Designing a nanobody against YhbY

An arginine stands among glutamates on a helical face of the ribosome assembly RNA-binding protein YhbY, a long, positively charged side chain in acidic surroundings. YhbY is our target, and our binder is a nanobody of 124 residues. All structures and binding outcomes here are computed predictions, and none comes from an assay.

Target sequence: MSNQSKPLGEAQKKHLKRLAHHRRPIVQTGANGLTEAVLAEIERGLNDHELIKTRIVAGDREERSNMIAEICERTGATLVQRIGHVAVLYRPHPEKPRIELPGPGHSRRALAS

Starting binder: DVQLVESGGGLVQPGGSLRLSCAASGRISRDYVLGWFRQAPGKEREFIGAIRWYYGITYYAVSEKGRFTISRDNSKNTLYLQMNSLRPEDTAVYYCAASNFLRRPYDPSGVDYWGQGTLVTVSS

This is the structural model for those sequences.
């Protein structure tokens, strides 16, 4: 599955990467992988912070990539960056985003027309 | 409970466009994903794409080639599927679906509520 919501612009990604640089992962997958409990914690983190880091414990790179893609699909979050085993995820509040982004278009993410 | 009613299906020529609507009744919680499936004759239901309802963020099946656009209108509690450059192989019954985000929205077995479907026929 692919997330085809309007992508973040390069300046927007750079801004989010800078904001995320000093943040610690707040969710980690465990031995059982992407469980409903882990997914609920990711959802809570996105609701609370809009920009979070999640540590993805997986057996190999392909499994990690698949888990990240599934997280994005199910939560609606955008993958901003992947640093080793950590995924930086972003999902703004639809009406009152707490994180200000440079440039237009942040408040609405429809599929590019 | 959520009730879903699709409309907008019909006969269209190849290369044409059609917009499907799915009117939702009942309360759609922030945890819901609404989306579209289709079922061609003799085939299983195929995921097209979905939207995290509260957040308005869409995603599509990997096989989707960008001809379809999902959107919503919160004031009318309505989900849309804009289909462009239609081909005969797009002929199918199109279903609106709703599920909790904790289940896989692309899997028909994870869907909580289905609409009754609307037929789209693409023929020359």
């Amino acid at each position: 599955m692919s997330n085809q919501s309007k992508p973040l612009g390069e300046a927007q990604k750079k801004h989010l990467k800078r904001l995320a640089h000093h943040r610690r992962p707040i969710v980690q997958t465990g031995a059982n992988g992407l469980t409903e409990a882990v997914l609920a914690e990711i959802e809570r983190g996105l609701n609370d912070h809009e920009l979070i880091k999640t540590r993805i414990v997986a057996g190999d790179r392909e499994e990690r990539s698949n888990m990240i893609a599934e997280i994005c699909e199910r939560t609606g979050a955008t993958l901003v960056q992947r640093i080793g085993h950590v995924a930086v995820l972003y999902r703004p509040h639809p009406e009152k985003p707490r994180i200000e982004l440079p440039g237009p278009g942040h408040s609405r993410r429809a599929l590019a027309s | 409970d959520v009730q879903l009613v699709e409309s907008g299906g019909g006969l269209v020529q190849p290369g044409g466009s059609l917009r499907l609507s799915c009117a939702a009744s009942g309360r759609i919680s922030r945890d819901y994903v609404l989306g579209w499936f289709r079922q061609a004759p003799g085939k299983e239901r195929e995921f097209i794409g979905a939207i995290r309802w509260y957040y308005g963020i869409t995603y599509y099946a990997v096989s989707e080639k960008g001809r379809f656009t999902i959107s919503r209108d919160n004031s009318k509690n309505t989900l849309y599927l804009q289909m462009n450059s239609l081909r005969p192989e797009d002929t199918a019954v199109y279903y609106c679906a709703a599920s909790n985000f904790l289940r896989r929205p692309y899997d028909p077995s994870g869907v909580d509520y289905w609409g009754q479907g609307t037929l789209v026929t693409v023929s020359s």

Residues are numbered sequentially along each chain, without an antibody numbering scheme. Each variant is compared with the parent sequence, meaning the best design so far. At the outset, the nanobody cannot be placed on the target with confidence.

1. Q: We begin in the binder's CDR2 loop with Arg52, which has no reliable contacts yet. Is changing arginine 52 to tyrosine expected to increase affinity for the target? A: No, a decrease is expected, and we keep arginine. The variant has no dependable position on the target either, so contacts cannot tell us why an aromatic ring fares worse than a positive charge.

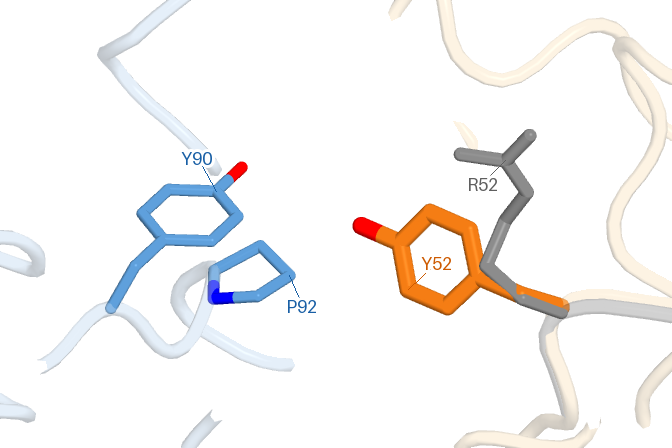
Arginine 52 to tyrosine near target Tyr90 and Pro92, with the old binder laid onto the new pose, the old side chain grey, the new one orange and target residues blue. Throughout, dashed lines are the polar contacts of just the one model drawn; the text counts only contacts that most of the models share.

2. Q: Ile57 and Thr58, also in CDR2, likewise have no established partners. What happens to binding when the binder carries isoleucine 57 to glutamine and threonine 58 to serine? A: Binding probably improves, and both substitutions enter the parent sequence. A defined complex emerges, in which Gln57 hydrogen-bonds to target Ser5 and Thr78 and rests against Ser5 and Gly76, while Ser58 grazes Ser5. Glutamine's amide offers hydrogen bonds that isoleucine's side chain cannot, a plausible reason, although the credit belongs to the pair.

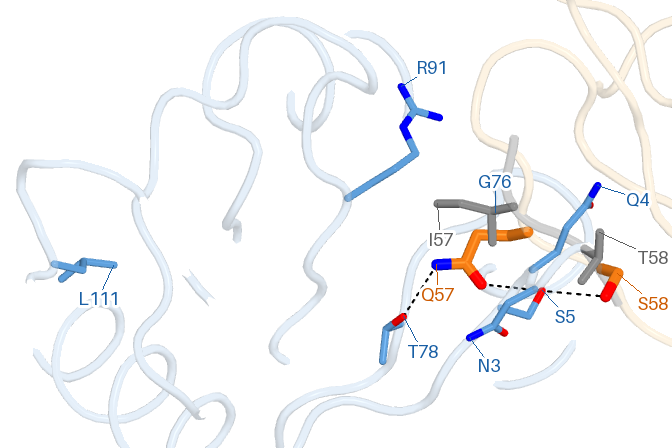
Isoleucine 57 to glutamine and threonine 58 to serine, with target Gln4, Ser5, Gly76 and Thr78.

3. Q: In the binder, Arg30 of CDR1 brushes target Asn47, while Tyr55 of CDR2 hydrogen-bonds to target Asn47 and Arg91 and lies against Arg91 and Pro94. We need a binder at least as good as the parent sequence. Does arginine 30 to phenylalanine with tyrosine 55 to tryptophan clear that bar? A: No, it is predicted to fall far short, and its placement becomes uncertain. Tryptophan is bulkier and lacks tyrosine's hydroxyl, which may matter, but we cannot separate the two substitutions.

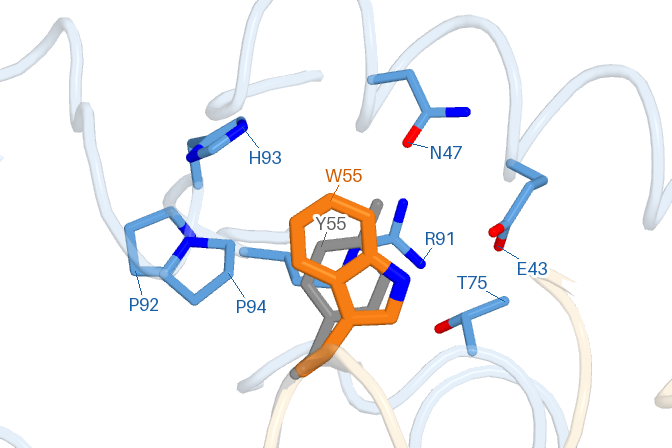
Tyrosine 55 to tryptophan, laid onto the earlier pose beside target Asn47, Arg91 and Pro94.

4. Q: Binder Ile51, in CDR2, makes no lasting contact with the target. Does changing isoleucine 51 to threonine favour binding or disfavour it? A: Neither, according to the prediction, so the parent sequence stands. Threonine also stays out of contact, which may explain the tolerance, though neighbouring Arg52 now leans on target Thr75.

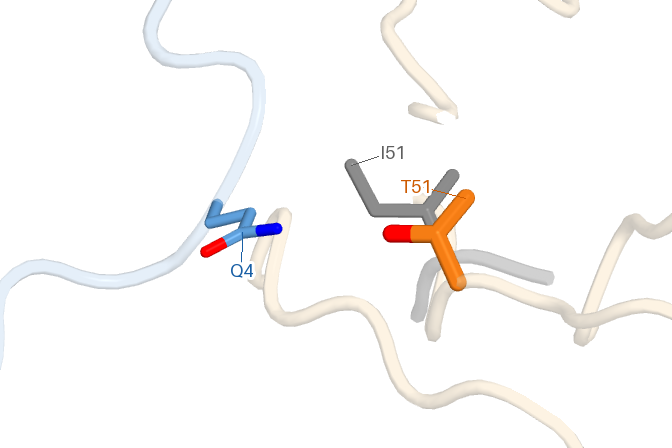
Isoleucine 51 to threonine, shown with target Gln4.

5. Q: Phe101, in the binder's CDR3, nestles against target Leu39, Glu43 and Arg74, and its backbone hydrogen-bonds to Arg74. Does the nanobody bind better with phenylalanine 101 to arginine? A: No, predicted binding is far worse, and no reliable complex remains. The ring probably suits the nonpolar surface formed by leucine and the carbon stems of the charged residues, whereas arginine would bring a like charge up to target Arg74.

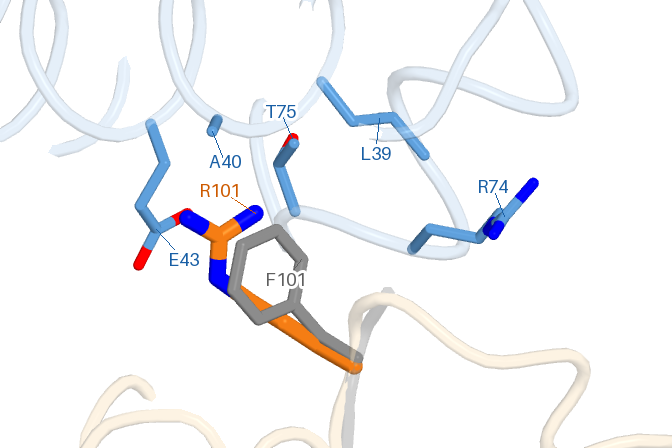
Phenylalanine 101 to arginine, superimposed on the earlier pose with target Leu39, Glu43 and Arg74.

6. Q: Binder Ser58 only skims target Ser5, while Phe101 sits against target Leu39, Glu43 and Arg74. Is serine 58 to histidine, together with phenylalanine 101 to arginine, expected to increase affinity? A: No, a large decrease is expected, and the binder again has no trustworthy position. Arg101 was enough to do this alone, so we learn little about histidine except that it offers no rescue.

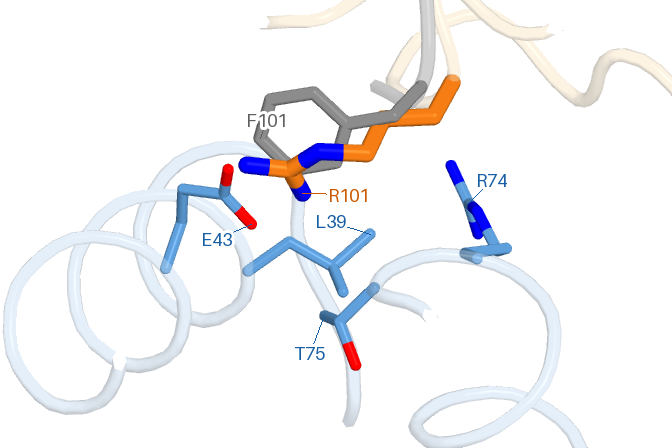
Phenylalanine 101 to arginine in the double variant, laid onto the earlier pose near target Leu39, Glu43, Arg74 and Thr75.

7. Q: Further along CDR3, Pro105 lightly touches target Arg74, and binder Tyr106 has no regular partner. What happens to binding with proline 105 to isoleucine and tyrosine 106 to serine? A: It probably improves, and we carry both forward. Neither new residue holds a contact with the target, but binder Arg104 now settles against target Arg74. The benefit may be indirect, with the loop adjusting once a rigid proline and a bulky ring are gone.

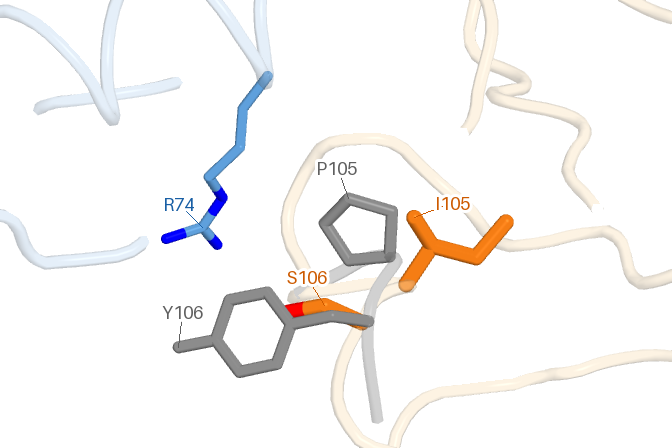
Proline 105 to isoleucine and tyrosine 106 to serine, with target Arg74.

8. Q: Arg103 in CDR3 makes only glancing contact with target Glu36 and Arg74. If we must at least match the parent sequence, does arginine 103 to phenylalanine meet the standard? A: No, modelled binding falls far below it, and the variant cannot be placed with confidence. Such light contacts hardly explain so large a loss. Perhaps arginine's charge complements the nearby target glutamates, or perhaps it supports the loop's shape.

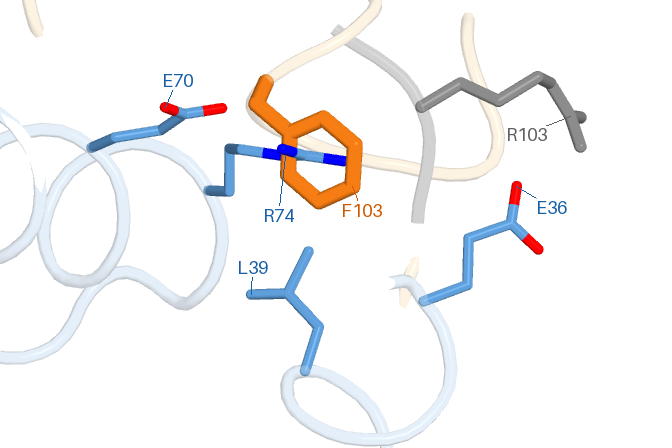
Arginine 103 to phenylalanine, overlaid on the earlier pose with target Glu36, Leu39, Glu70 and Arg74.

9. Q: Binder Ile51 has no stable contact, while Arg104 forms a salt bridge with target Glu70 and lies against the like-charged Arg74. Does isoleucine 51 to threonine with arginine 104 to lysine favour binding or disfavour it? A: Neither, the prediction suggests, and the pair is not kept. Lysine preserves the salt bridge and the packing, so either positive side chain may serve. Thr51 remains out of contact. Elsewhere, binder Gln57 gains a hydrogen bond to target Thr78, while binder Tyr54 loses one to target His93 and binder Leu102 leaves target Ala40.

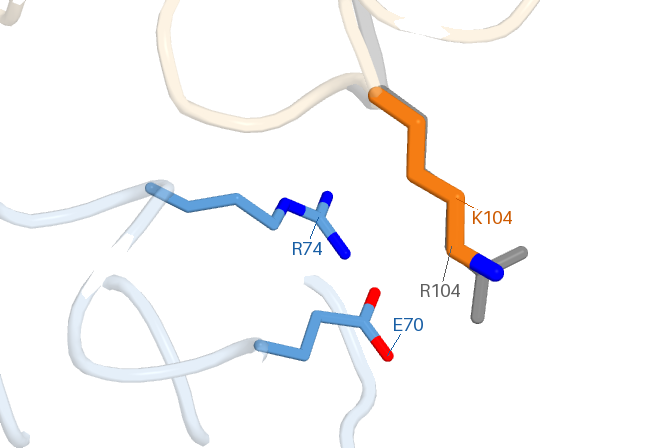
Arginine 104 to lysine beside target Glu70 and Arg74.

10. Q: Asp31 in CDR1 sits near the similarly negative target Glu43, and binder Gln57 currently rests on target Gly76. Does the nanobody bind better with aspartate 31 to serine and glutamine 57 to isoleucine? A: No, it is predicted to bind much worse. Ser31 finds no steady partner, and Ile57 lies against target Ser5 and Gly76. Removing a repulsion ought to help, so suspicion falls on the nonpolar isoleucine, though this variant does not isolate it.

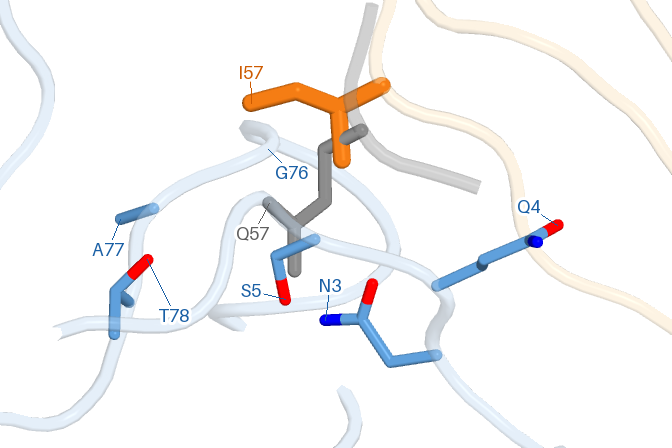
Glutamine 57 to isoleucine, with target Ser5, Gly76 and Thr78.

11. Q: Neither Arg30 nor Ile51 of the binder now touches the target consistently. Is arginine 30 to aspartate with isoleucine 51 to threonine expected to increase affinity? A: Yes, an increase is expected, and both join the parent sequence. The new residues make no steady contact either, but the binder shifts. Its Tyr55 meets target Gly76, its Gly56 forms a backbone-to-backbone hydrogen bond with that glycine, and its Gln57 bonds to the backbone of target Ser5. In exchange, binder Tyr54 lets go of target His93 and Pro94, and Tyr55 loses its bond to target Asn47. Since Thr51 was neutral earlier, Asp30 is the likelier cause, presumably acting indirectly.

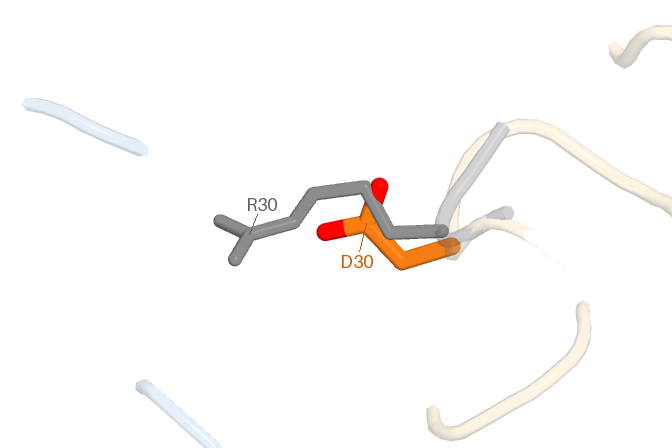
Arginine 30 to aspartate, with no target residue near enough to be drawn.

12. Q: Binder Asp31 still lies close to the negative charge of target Glu43. What happens to binding with aspartate 31 to threonine alone? A: It probably improves, and we keep the substitution. Threonine makes no lasting target contact, so the likely gain is relief from repulsion between two carboxylates. Notice that a substitution can help without adding a bond.

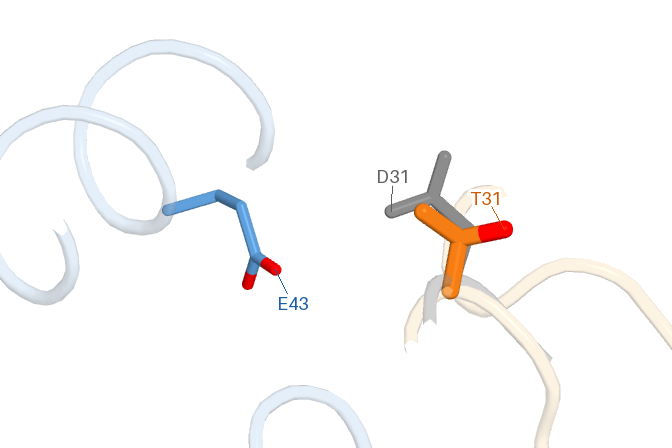
Aspartate 31 to threonine near target Glu43.

13. Q: Binder Gln57 hydrogen-bonds to the backbone of target Ser5 and rests against Pro7, while binder Ile105 has no regular contact. We want to equal the parent sequence or better it. Does glutamine 57 to isoleucine with isoleucine 105 to proline manage that? A: No, it is predicted to miss by a wide margin. Ile57 meets target Gly76 and Pro105 meets target Arg74, but the binder moves. Its Tyr55 and Gly56 lose their hold on Gly76, and its framework residue Asn74 leaves target Asn3. The new packing apparently cannot repay these losses, and either substitution may contribute.

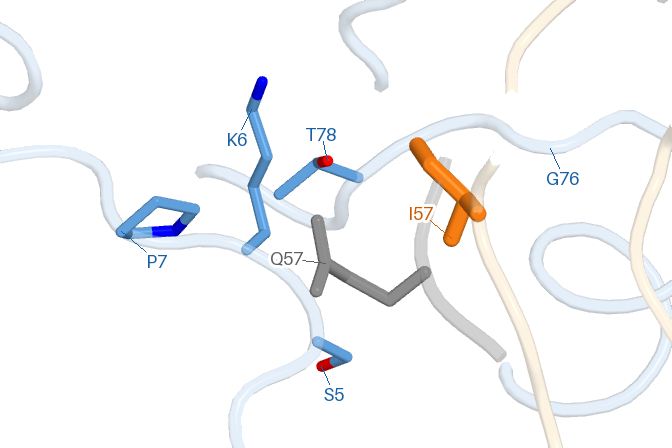
Glutamine 57 to isoleucine among target Ser5, Pro7 and Gly76.

14. Q: Binder Arg52 forms a salt bridge with target Glu43, hydrogen-bonds to the backbone of Arg74 and Thr75, and lies along Thr75 and Gly76, near the like-charged Arg91. Binder Gln57 engages target Ser5 and Pro7. Does arginine 52 to glutamine with glutamine 57 to isoleucine favour binding or disfavour it? A: The pair strongly disfavours predicted binding, leaving no dependable arrangement of the complex. A shorter, neutral glutamine cannot keep the salt bridge, and isoleucine cannot keep a side-chain hydrogen bond, so both could be costly.

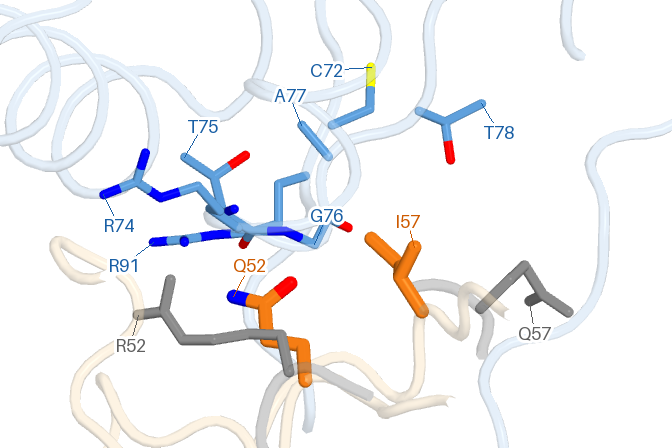
Arginine 52 to glutamine and glutamine 57 to isoleucine, laid onto the earlier pose by target Arg74, Thr75, Gly76 and Arg91.

15. Q: While binder Gln57 holds target Ser5 and Pro7, its neighbour Ser58 now hydrogen-bonds to target Gln4. Does the nanobody bind better with glutamine 57 to isoleucine and serine 58 to threonine, restoring the starting residues? A: No, computed binding is far worse. Ile57 lies against target Ser5 and Gly76, and Thr58 scarcely reaches Ser5. The binder shifts, and its Tyr55 gains a hydrogen bond to target Arg91, but Tyr55 and Gly56 both part from target Gly76. This supports the inference that glutamine and serine together suit the target's polar N-terminal stretch.

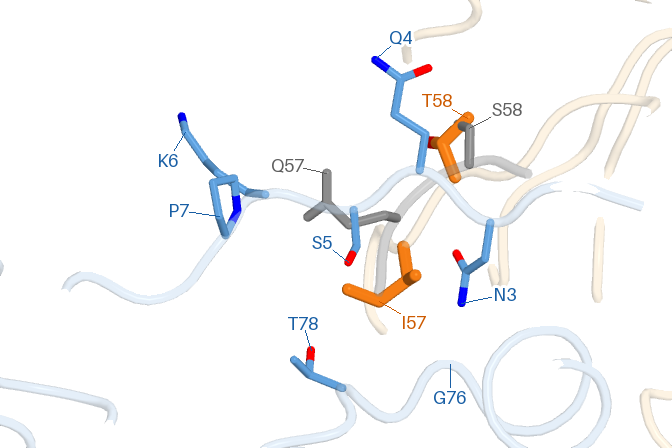
Glutamine 57 to isoleucine and serine 58 to threonine, with target Gln4, Ser5, Pro7 and Gly76.

16. Q: Binder Tyr55 fits against target Gly76, Arg91 and Pro94. Is changing tyrosine 55 to alanine expected to increase affinity? A: No, a large decrease is expected. Alanine retains only Pro94. Binder Gln57 gains a backbone bond with target Gly76, but binder Arg52 loses its packing there, and binder Gly56 loses its bonds to target Ser5 and Gly76. The ring seems both to fill space and to position the surrounding loop.

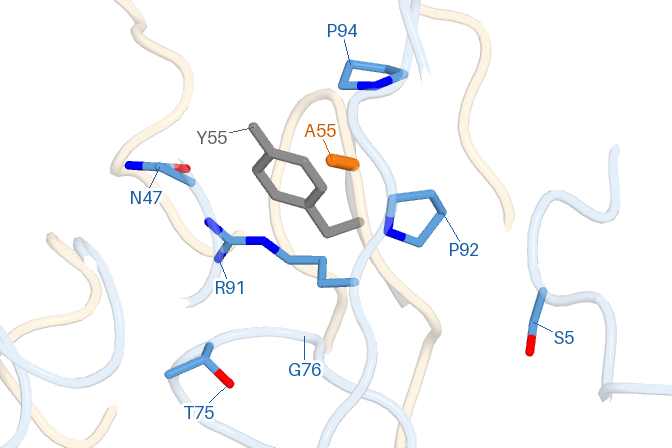
Tyrosine 55 to alanine beside target Gly76, Arg91 and Pro94.

17. Q: Take the same Tyr55, set against target Gly76, Arg91 and Pro94. What happens to binding with tyrosine 55 to glutamine? A: It probably deteriorates sharply, so tyrosine stays. Glutamine reaches Arg91 and Pro94 but misses Gly76. Binder Arg52 and Gly56 also lose that glycine, and binder Gln57 trades its bond to target Ser5 for a backbone bond with Gly76. Binder Arg104 gains a salt bridge to target Glu73 and packing against Arg74, evidently too little compensation. A flexible polar chain appears unable to replace the broad ring.

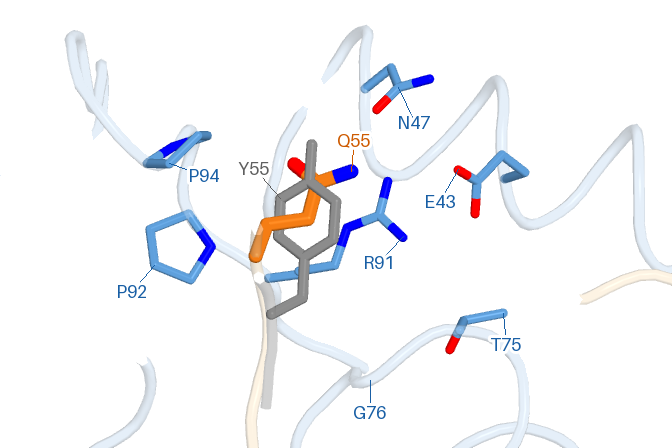
Tyrosine 55 to glutamine, with target Asn47, Gly76, Arg91 and Pro94.

18. Q: Binder Gln57 bonds to the backbone of target Ser5 and touches Pro7, while Ser106 in CDR3 has no steady partner. With the parent sequence as our bar, does glutamine 57 to isoleucine with serine 106 to aspartate clear it? A: No, it is predicted to fall far short, with no reliable placement. Every return to Ile57 has accompanied a large loss, which points to that substitution, although it never comes alone and the added negative charge may also matter.

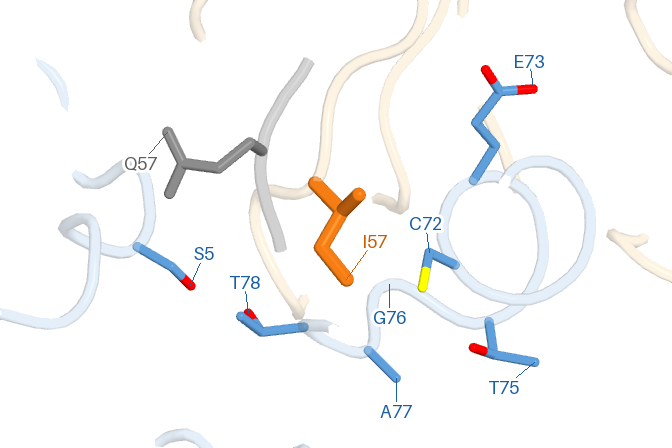
Glutamine 57 to isoleucine, superimposed on the earlier pose near target Ser5, Gly76 and Thr78.

The best design overall is variant 12, with a confidently modelled interface and far better predicted binding than the start. It carries arginine 30 to aspartate, aspartate 31 to threonine, isoleucine 51 to threonine, isoleucine 57 to glutamine, threonine 58 to serine, proline 105 to isoleucine and tyrosine 106 to serine.

Final binder: DVQLVESGGGLVQPGGSLRLSCAASGRISDTYVLGWFRQAPGKEREFIGATRWYYGQSYYAVSEKGRFTISRDNSKNTLYLQMNSLRPEDTAVYYCAASNFLRRISDPSGVDYWGQGTLVTVSS

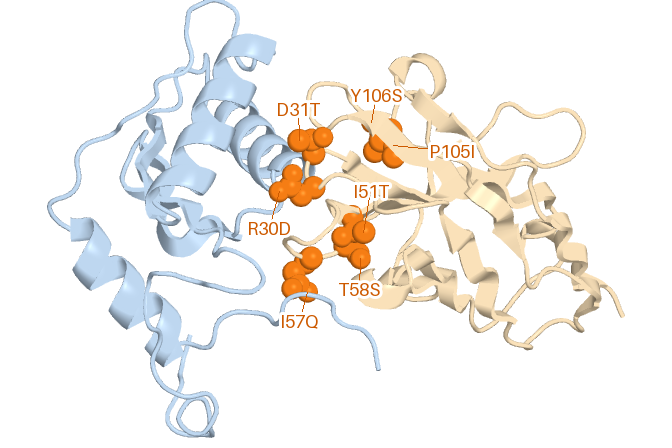
The whole final complex, with the target pale blue, the binder pale orange and side chains that differ from the start as orange spheres.

So what does this target want from a binder? In CDR2, the predictions favour arginine at 52, pairing with target Glu43 and the backbone of Arg74 and Thr75, and tyrosine at 55, spanning target Gly76, Arg91 and Pro94. Binder Gly56 supplies backbone hydrogen bonds, while polar glutamine at 57 and serine at 58 engage target Ser5 and Gln4. Binder Tyr59 rests on target Glu73, and framework residues Ile70, Arg72 and Asn74 hold the target's Asn3 and Gln4, though no variant tests these supporting contacts.

In CDR3, the predictions favour a nonpolar ring at 101, with Leu102 beside it, both covering target Leu39 and offering their backbones to target Arg74. They also favour keeping arginine at 103 and a positive side chain at 104, opposite target Glu70. Away from direct contact, they prefer neutral threonine at binder position 31, Asp30 with Thr51, and Ile105 with Ser106.

The predictions argue against a negative charge at binder position 31, a positive one at 101, phenylalanine at 103, replacing Arg52 or Tyr55, and, most likely, isoleucine at 57.